Engineer: A tryptophan sits among glutamates and lysines on one helix of this site. The target is an Arm DNA-binding domain-containing protein from an unclassified Ruegeria, possibly just one domain of it.

Target: MPALNKLSSLQVKNASPGKYSDGGGLWLHKKDGDDGKWFLRVHVHGRRREMGLGALSAVSLKEAREEAEKWRPIARKGKDPIKEQERIRREAA

Starting nanobody: EVQLVESGGGLVQPGGSLRLSCVGSGRAFGYGIYGWYRQAPGQEPEFLARILLLGSTFYADSVKGRFTISRDLAKSTVYLQMDYLKPEDTAVYYCNAGDVNSSERAWGQGTQVTVSS

Predicted structure:
């Protein structure tokens, strides 16, 4: 099993600007202060893709992890989660 | 131009229920993350509930079991069902949308909920 859940909530709060792995392709891109965003790295047909999961201000560590858990099986089955994210967003807009 | 408009607030007796609606226009409902917050006078805003792009829901402990967030993507609408209302739930309720790819967020103007005898 790949290592998961490497970050703590305190580390997320206190991290300096930079990119931090939580494991399993989940990353925090921390910016100045409390600013940052979550992204998930996946592989789709042999190519690495990155998809946004939301800003740190809108999505907690726990929430980002749960969303990542739903996207990983989609990617493992060969479905492009970025196209699926775009499809859902277009339906809502 | 991202707009969110809340409705469904009003006066309700303790123990009662209300259903709030939040209708998005423009790119608001393409953001992917939707939530409800409230603010009582003199208080900091309080997170209540969030629904993520794939439908996962999260609740503040203060409302868990009483409030339910849901959405209808075809109607560009998110809902907050509020049951077993208490006087402490009196506040202005705000809908929020957050973008999955950026720091962009949109807020509605709010709808007043008053729980009183």
């Amino acid at each position: 099993m790949p290592a998961l859940n490497k970050l703590s909530s305190l580390q997320v709060k206190n991290a300096s600007p930079g990119k931090y792995s939580d494991g399993g392709g989940l990353w925090l891109h921390k910016k100045d202060g409390d600013d940052g965003k979550w992204f998930l790295r996946v592989h789709v047909h042999g190519r690495r893709r990155e998809m946004g999961l939301g800003a740190l201000s809108a999505v907690s560590l726990k929430e980002a992890r749960e969303e990542a858990e739903k996207w990983r099986p989609i990617a493992r089955k060969g479905k492009d989660p970025i196209k699926e994210q775009e499809r859902i967003r277009r339906e809502a807009a | 131009e991202v707009q969110l408009v809340e409705s469904g607030g009003g006066l309700v007796q303790p123990g009662g229920s209300l259903r709030l609606s939040c209708v998005g226009s423009g790119r608001a409902f393409g953001y992917g993350i939707y939530g409800w917050y409230r603010q009582a006078p003199g208080q900091e805003p309080e997170f209540l509930a969030r629904i993520l792009l794939l439908g996962s829901t999260f609740y503040a402990d203060s409302v868990k079991g009483r409030f339910t967030i849901s959405r209808d993507l075809a109607k560009s609408t998110v809902y907050l069902q509020m049951d077993y209302l208490k006087p402490e739930d009196t506040a202005v309720y705000y809908c929020n949308a957050g973008d999955v790819n950026s720091s962009e967020r949109a807020w509605g103007q709010g709808t007043q909920v008053t729980v009183s005898s």

How do they meet?

Analyst: The binder's CDR2 lies against the target helix bearing E63, E67, K70 and that tryptophan, W71. CDR1 and CDR3 reach the target's R89, and CDR3 also meets the loop around A58. All structures and outcomes here are computed, with no affinity measured. Numbering is sequential along each chain. Substituted residues are always the binder's, and the partners they touch are the target's.

Engineer: Take G26→V in CDR1, F58→W in CDR2 and N101→Q in CDR3. G26 has no steady partner, F58 rests on E63 and E66, and N101 grazes K37, G52, Q85 and R89. What happens?

Analyst: The variant is predicted to weaken binding. V26 reaches A93, W58 adds K62, and Q101 hydrogen-bonds to Q85 and the G52 backbone. However, the binder's I33 leaves V59 and its L54 loses a backbone bond to E67, which may outweigh the gains.

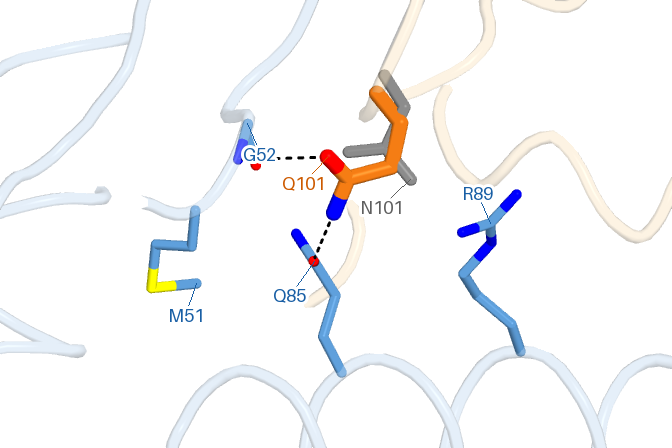
N101→Q near target G52, Q85 and R89, with the old side chain gray, the new one orange and target residues blue. The close-ups each come from a single predicted structure, whose polar contacts are dashed; the text goes by what most predictions agree on, which may be fewer bonds.

Engineer: What about F29→L and Y34→I in CDR1? F29 lies against A92, which Y34 only brushes.

Analyst: Together they are predicted to strengthen binding, and this variant becomes the parent. L29 keeps A92, while I34 has no steady partner. The benefit may be indirect: the binder's R27 now meets A93, its L54 backbone bonds to K70, and its V100 contacts the target's L53.

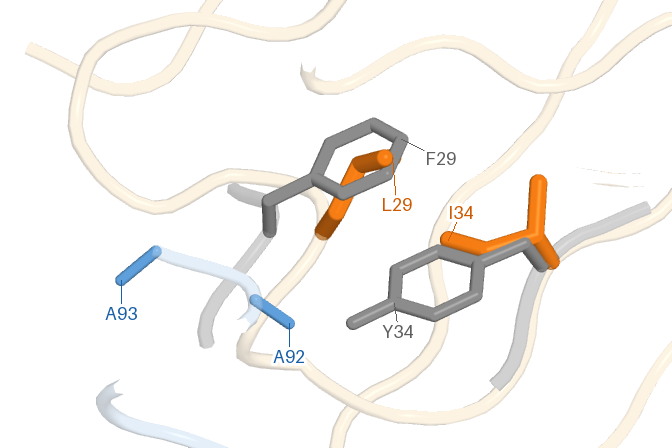
F29→L and Y34→I with target A92 and A93.

Engineer: Next come L29→F, I34→L and R105→Q. L29 touches A92, I34 nothing steadily, and CDR3's R105 skims S57.

Analyst: This combination is predicted to be damaging. F29 still meets A92, L34 has no partner, and Q105 hydrogen-bonds to S57. The binder's R27 loses A93, perhaps because restoring phenylalanine shifts CDR1.

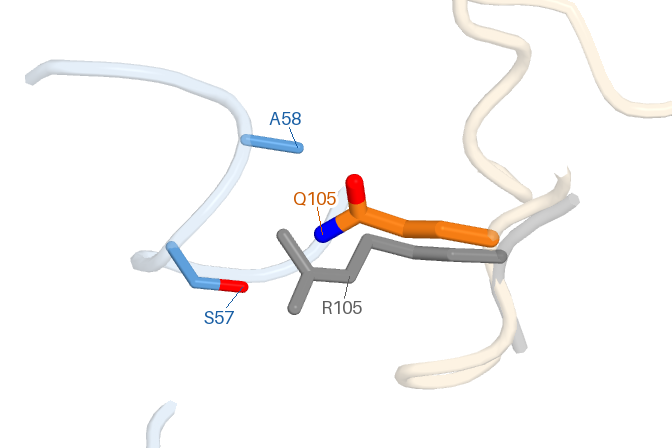
R105→Q with target S57 and A58.

Engineer: And R105→Q with V100→Q and N101→V? V100 makes backbone bonds with the target's L53 and G54 and leans on L53 and R89. N101 and R105 make only glancing contacts.

Analyst: Binding is predicted to strengthen, giving a new parent. Q100 keeps the G54 bond and the contact with target L53, and adds hydrogen bonds to E67 and Q85. V101 takes over against R89, and Q105 bonds to S57. Linking two target helices through glutamine's amide plausibly offsets contacts lost in CDR1 and CDR2, though no substitution is isolated.

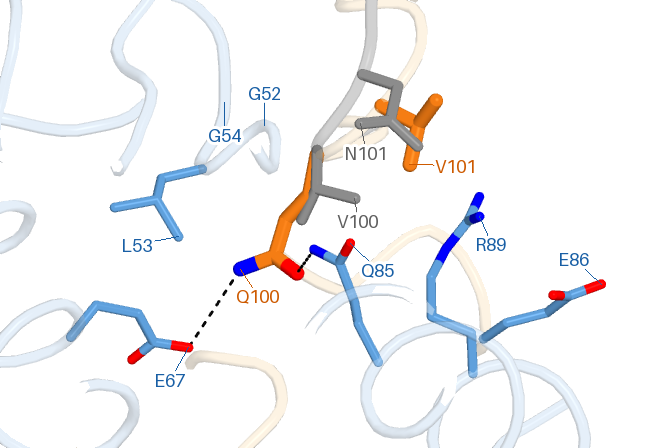
V100→Q and N101→V with target L53, G54, E67, Q85 and R89.

Engineer: How about I33→V, G55→D and G98→A? I33 sits on A58 and V59, and neither glycine has a steady partner.

Analyst: These are predicted to be tolerated, leaving binding about the same, so the parent stays. V33 retains V59, D55 grazes K70 and A98 grazes A58. Such marginal contacts probably add little.

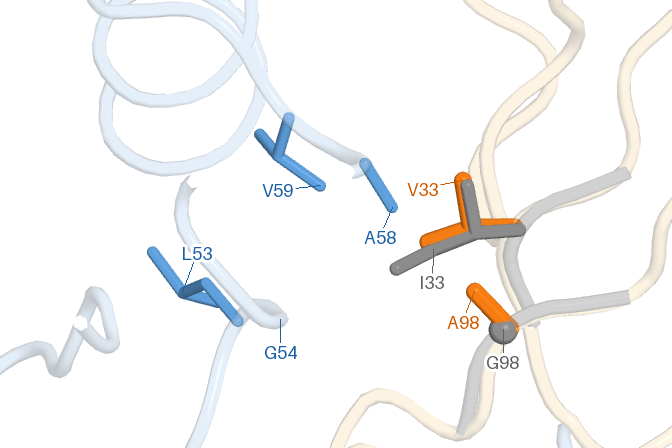
I33→V and G98→A with target A58 and V59.

Engineer: Consider R27→Q, I33→L, L53→D and S103→Y. R27 touches A93, I33 touches A58 and V59, CDR2's L53 nestles against I88 and R89, and CDR3's S103 meets A55.

Analyst: The set is predicted to be severely damaging, and no reliable complex emerges. Placing a charge against the nonpolar I88 is one possible cause, but the substitutions cannot be separated.

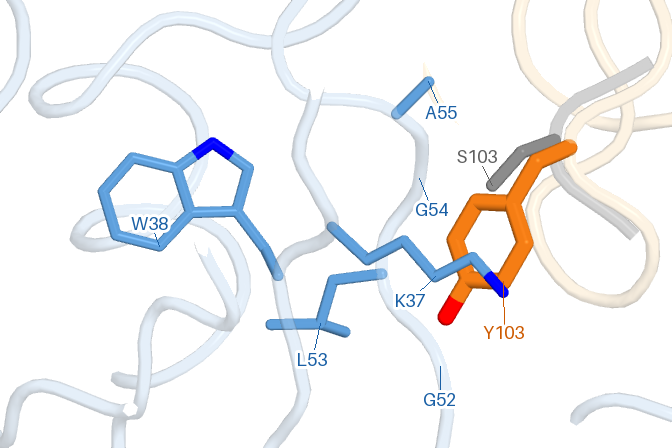
S103→Y with target K37, W38, G54 and A55.

Engineer: What of F58→N and D99→E? F58 covers E63 and E66, and CDR3's D99 forms a salt bridge with R89.

Analyst: They are predicted to weaken binding greatly. N58 hydrogen-bonds to E63 but gives up E66. E99 keeps the bridge, yet the binder's V101 loses R89. The ring's broad surface may matter, or the longer acid may displace CDR3.

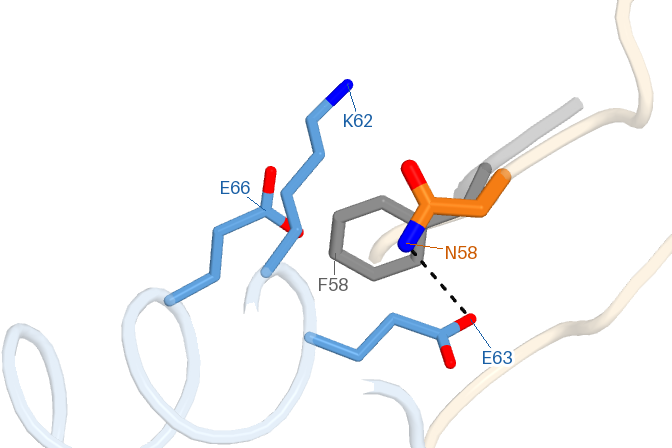
F58→N with target K62, E63 and E66.

Engineer: Now L53→Y and Q105→H, where the leucine contacts I88 and R89 and the glutamine bonds to S57?

Analyst: A large loss of binding is predicted, with no dependable placement of the nanobody. Tyrosine may be too bulky beside I88, although histidine could contribute.

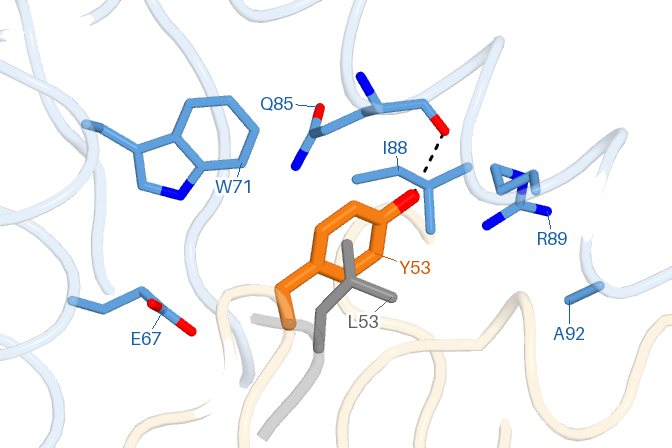
L53→Y with target W71, I88 and R89.

Engineer: Suppose L53→F comes with D99→F. Both original residues engage R89, and the leucine also meets I88.

Analyst: That is predicted to be highly damaging, and the binding mode is unresolved. Phenylalanine cannot form a salt bridge, and two rings might crowd R89.

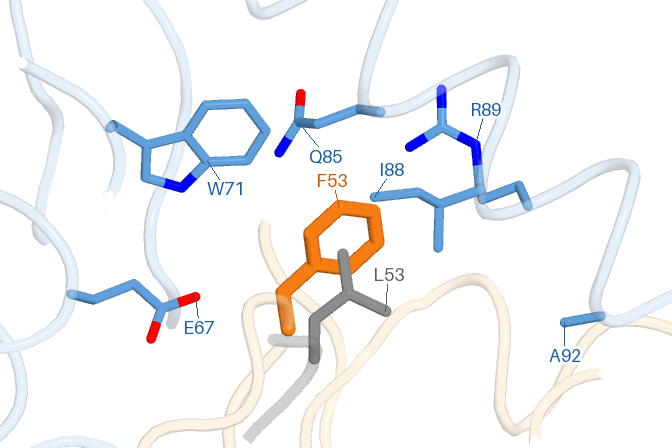
L53→F with target W71, I88 and R89.

Engineer: Take Y31→L, L53→Y, L54→N and S103→G. Y31 brushes R89, L53 contacts I88 and R89, L54 lies on K70 and W71, and S103 meets A55.

Analyst: Binding is predicted to weaken sharply, without a trustworthy structure. Replacing both leucines probably disturbs the nonpolar contact with W71 and I88.

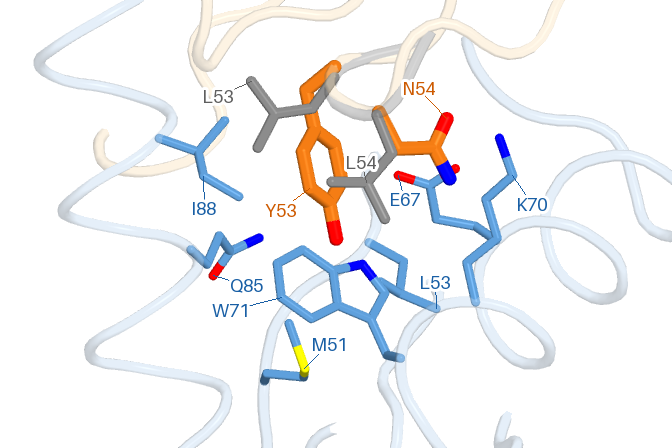
L53→Y and L54→N laid onto the parent's pose, with target K70, W71 and I88.

Engineer: What about G30→A, L54→E, G55→D and F58→Y? G30's backbone bonds to R89, L54 rests on K70 and W71, G55 is free, and F58 covers E63 and E66.

Analyst: The variant is predicted to be very damaging. A30 keeps its bond and adds A92 and A93, Y58 adds a hydrogen bond to E67, and D55 has no steady partner. But E54 brings a negative charge close to E67, and the binder's Q100 loses its bond there. Repulsion in place of nonpolar contact is a likely culprit.

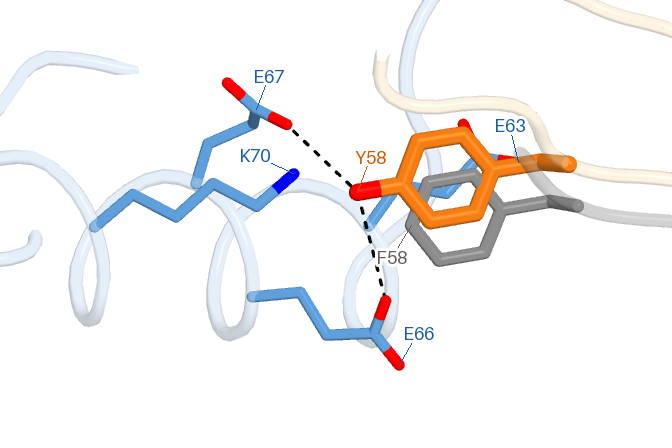
F58→Y with target E63, E66 and E67.

Engineer: And G30→D, L54→W, S103→M and Q105→N? In the parent these meet R89, the K70 and W71 pair, A55 and S57, respectively.

Analyst: They are predicted to weaken binding substantially, and no credible arrangement appears. Tryptophan may overfill the leucine's space, but there are no contacts to confirm that.

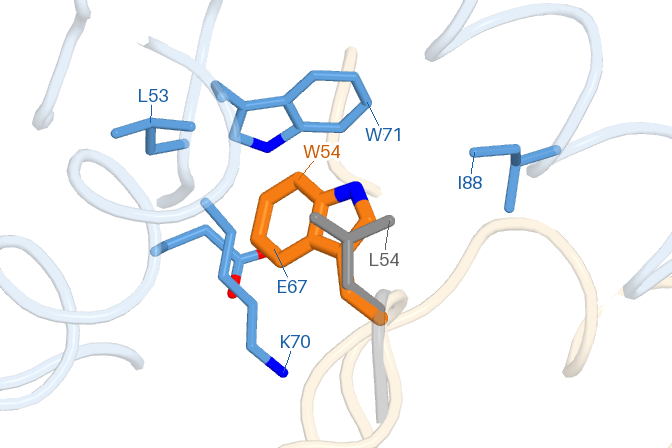
L54→W laid onto the parent's pose, with target E67, K70 and W71.

Engineer: Next are I33→V, I34→L, G55→D and S103→Y. I33 touches A58 and V59, I34 and G55 lack steady partners, and S103 touches A55.

Analyst: This set is predicted to be advantageous and becomes the parent. Y103 spreads across K37, G54 and A55 and hydrogen-bonds to the W38 backbone. V33 keeps both partners, L34 has none, and D55 grazes K70. The binder's L54 also gains contact with E67 and a backbone bond to K70. Since I33→V and G55→D appeared in a neutral variant, tyrosine's ring and hydroxyl are the likeliest source, though unproven.

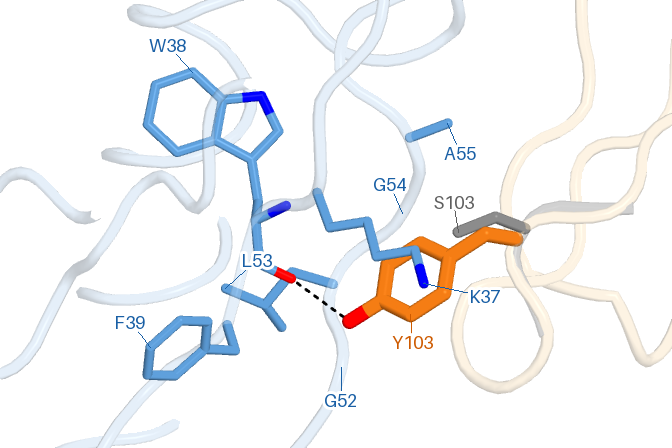
S103→Y with target K37, W38, G54 and A55.

Engineer: How do L53→I, S56→D, D99→N and Y103→L fare? L53 contacts I88 and R89, S56 bonds to K70, D99 pairs with R89, and Y103 spans K37, W38, G54 and A55.

Analyst: Heavy damage to binding is predicted, with no convincing docked structure. Asparagine lacks the charge and leucine the hydroxyl that the old interactions use, so several losses may combine.

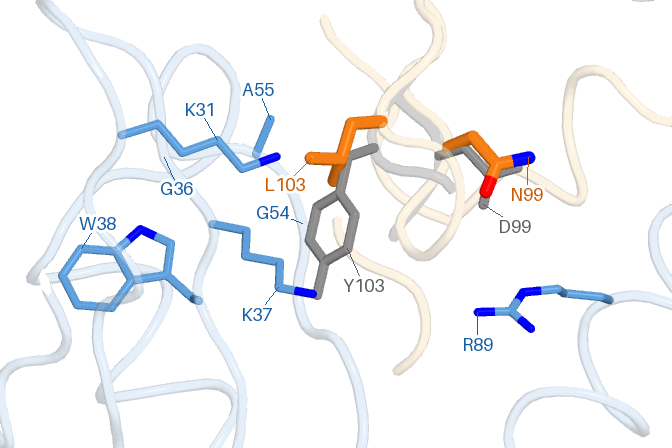
Y103→L and D99→N with target K37, W38, A55 and R89.

Engineer: Consider D99→S, Q100→V, V101→D and Q105→E. D99 and V101 engage R89, Q100 holds the target's L53, G54, E67 and Q85, and Q105 bonds to S57.

Analyst: These are predicted to weaken binding markedly. D101 supplies a replacement salt bridge to R89 and a backbone bond to K37, while S99 makes only faint contacts. V100 cannot bond to E67 or Q85, E105 loses S57, and the binder's Y103 loses W38. Relocating the bridge apparently does not make up for those hydrogen bonds.

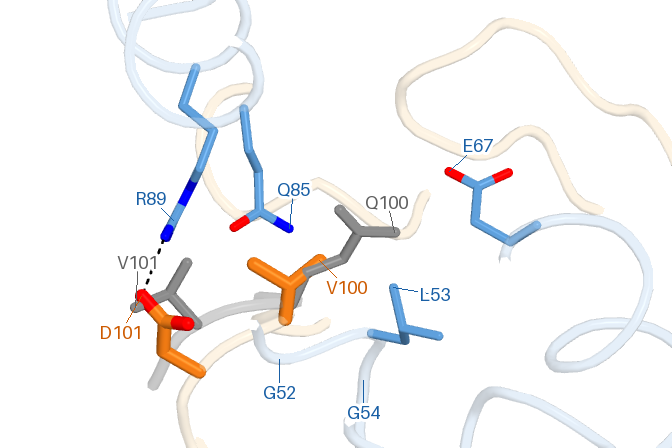
Q100→V and V101→D with target G54, E67, Q85 and R89.

Engineer: What if D99→S and Q100→V come with L29→F and Y103→P? D99 and Q100 have those same partners, L29 skims A92, and Y103 reaches from K37 to A55.

Analyst: The result is predicted to be strongly damaging. F29 meets A92, but S99 makes no salt bridge, V100 offers only nonpolar contact, and P103 has no steady partner. CDR3 probably loses much of its hold.

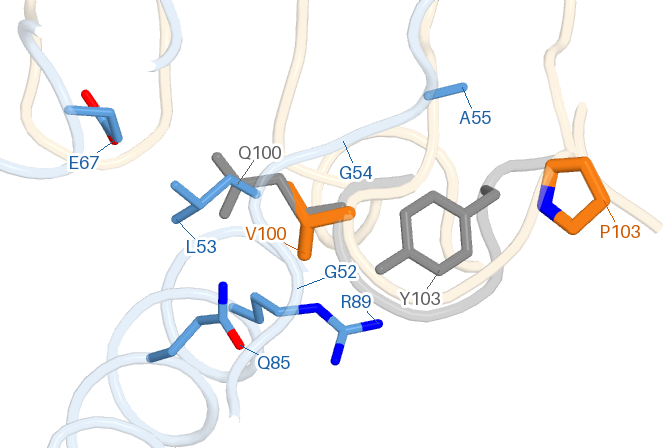
Q100→V and Y103→P with target G54, A55, E67 and Q85.

Engineer: And G30→D, L54→Y and V101→F? G30 and V101 contact R89, while L54 lies against E67, K70 and W71.

Analyst: Much weaker binding is predicted, and the nanobody's position is uncertain. Each replacement is larger, so crowding is plausible at any of them.

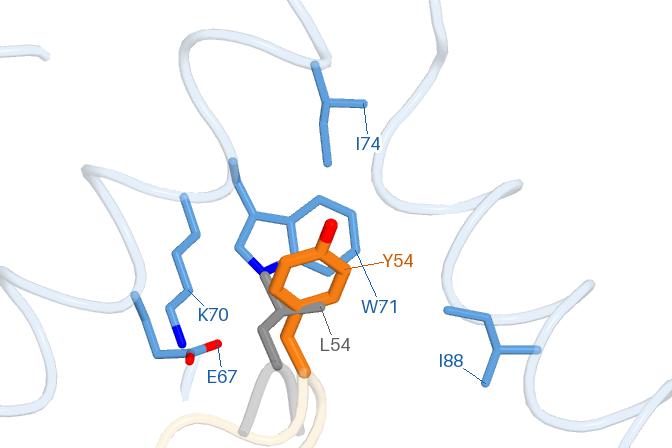
L54→Y with target E67, K70 and W71.

Engineer: Take L52→F, L53→F and D99→R. L52 rests on E63 and E67, L53 on I88 and R89, and D99 pairs with R89.

Analyst: Together they are predicted to be severely damaging, yielding no reliable model. Arginine would be expected to repel R89, and the rings may not fit.

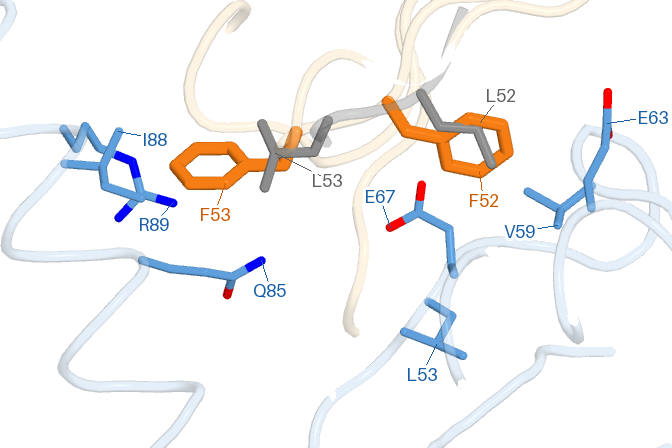
L52→F and L53→F with target E63, E67, I88 and R89.

Engineer: What about D55→Q and Y103→W? D55 grazes K70, and Y103 covers K37, G54 and A55 while bonding to W38.

Analyst: This pair is predicted to weaken binding. Q55 still grazes K70. W103 touches K31, G36, K37 and A55 but lacks the W38 bond, and the binder's Q105 loses S57. Tyrosine's hydroxyl may be worth more than a larger ring.

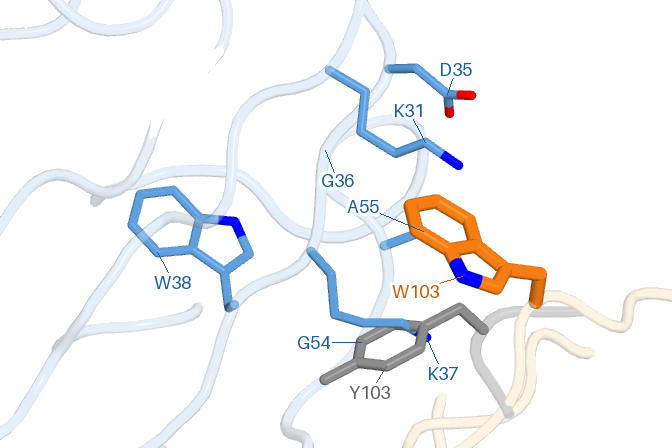
Y103→W with target K31, G36, K37, W38 and A55.

Engineer: Which design comes out best overall?

Analyst: The standing parent, carrying F29→L, I33→V, Y34→L, G55→D, V100→Q, N101→V, S103→Y and R105→Q. It is predicted to bind far more strongly than the start, with a confidently modelled interface.

Final sequence: EVQLVESGGGLVQPGGSLRLSCVGSGRALGYGVLGWYRQAPGQEPEFLARILLLDSTFYADSVKGRFTISRDLAKSTVYLQMDYLKPEDTAVYYCNAGDQVSYEQAWGQGTQVTVSS

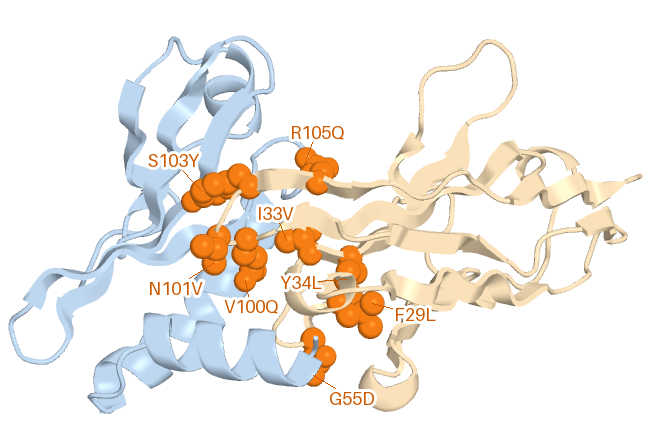
The whole final complex, with the target pale blue, the binder pale orange and side chains that differ from the start as orange spheres.

Engineer: So what does this target want from a binder?

Analyst: In CDR2, the predictions favor leucines at 53 and 54 against the target's I88, R89, K70 and W71, and phenylalanine at 58 over E63 and E66. The binder's R50 pairs with E63, though it is never varied. In CDR3, they favor aspartate at 99 for R89, glutamine at 100 linking E67 and Q85, valine at 101 against R89, and tyrosine at 103 reaching the W38 backbone.

They disfavor replacing either leucine, especially with rings or acids, and changing D99, even to glutamate. Extra contacts also seem a poor trade when established ones are lost. Every variant combines substitutions, so these preferences for individual positions remain inferences.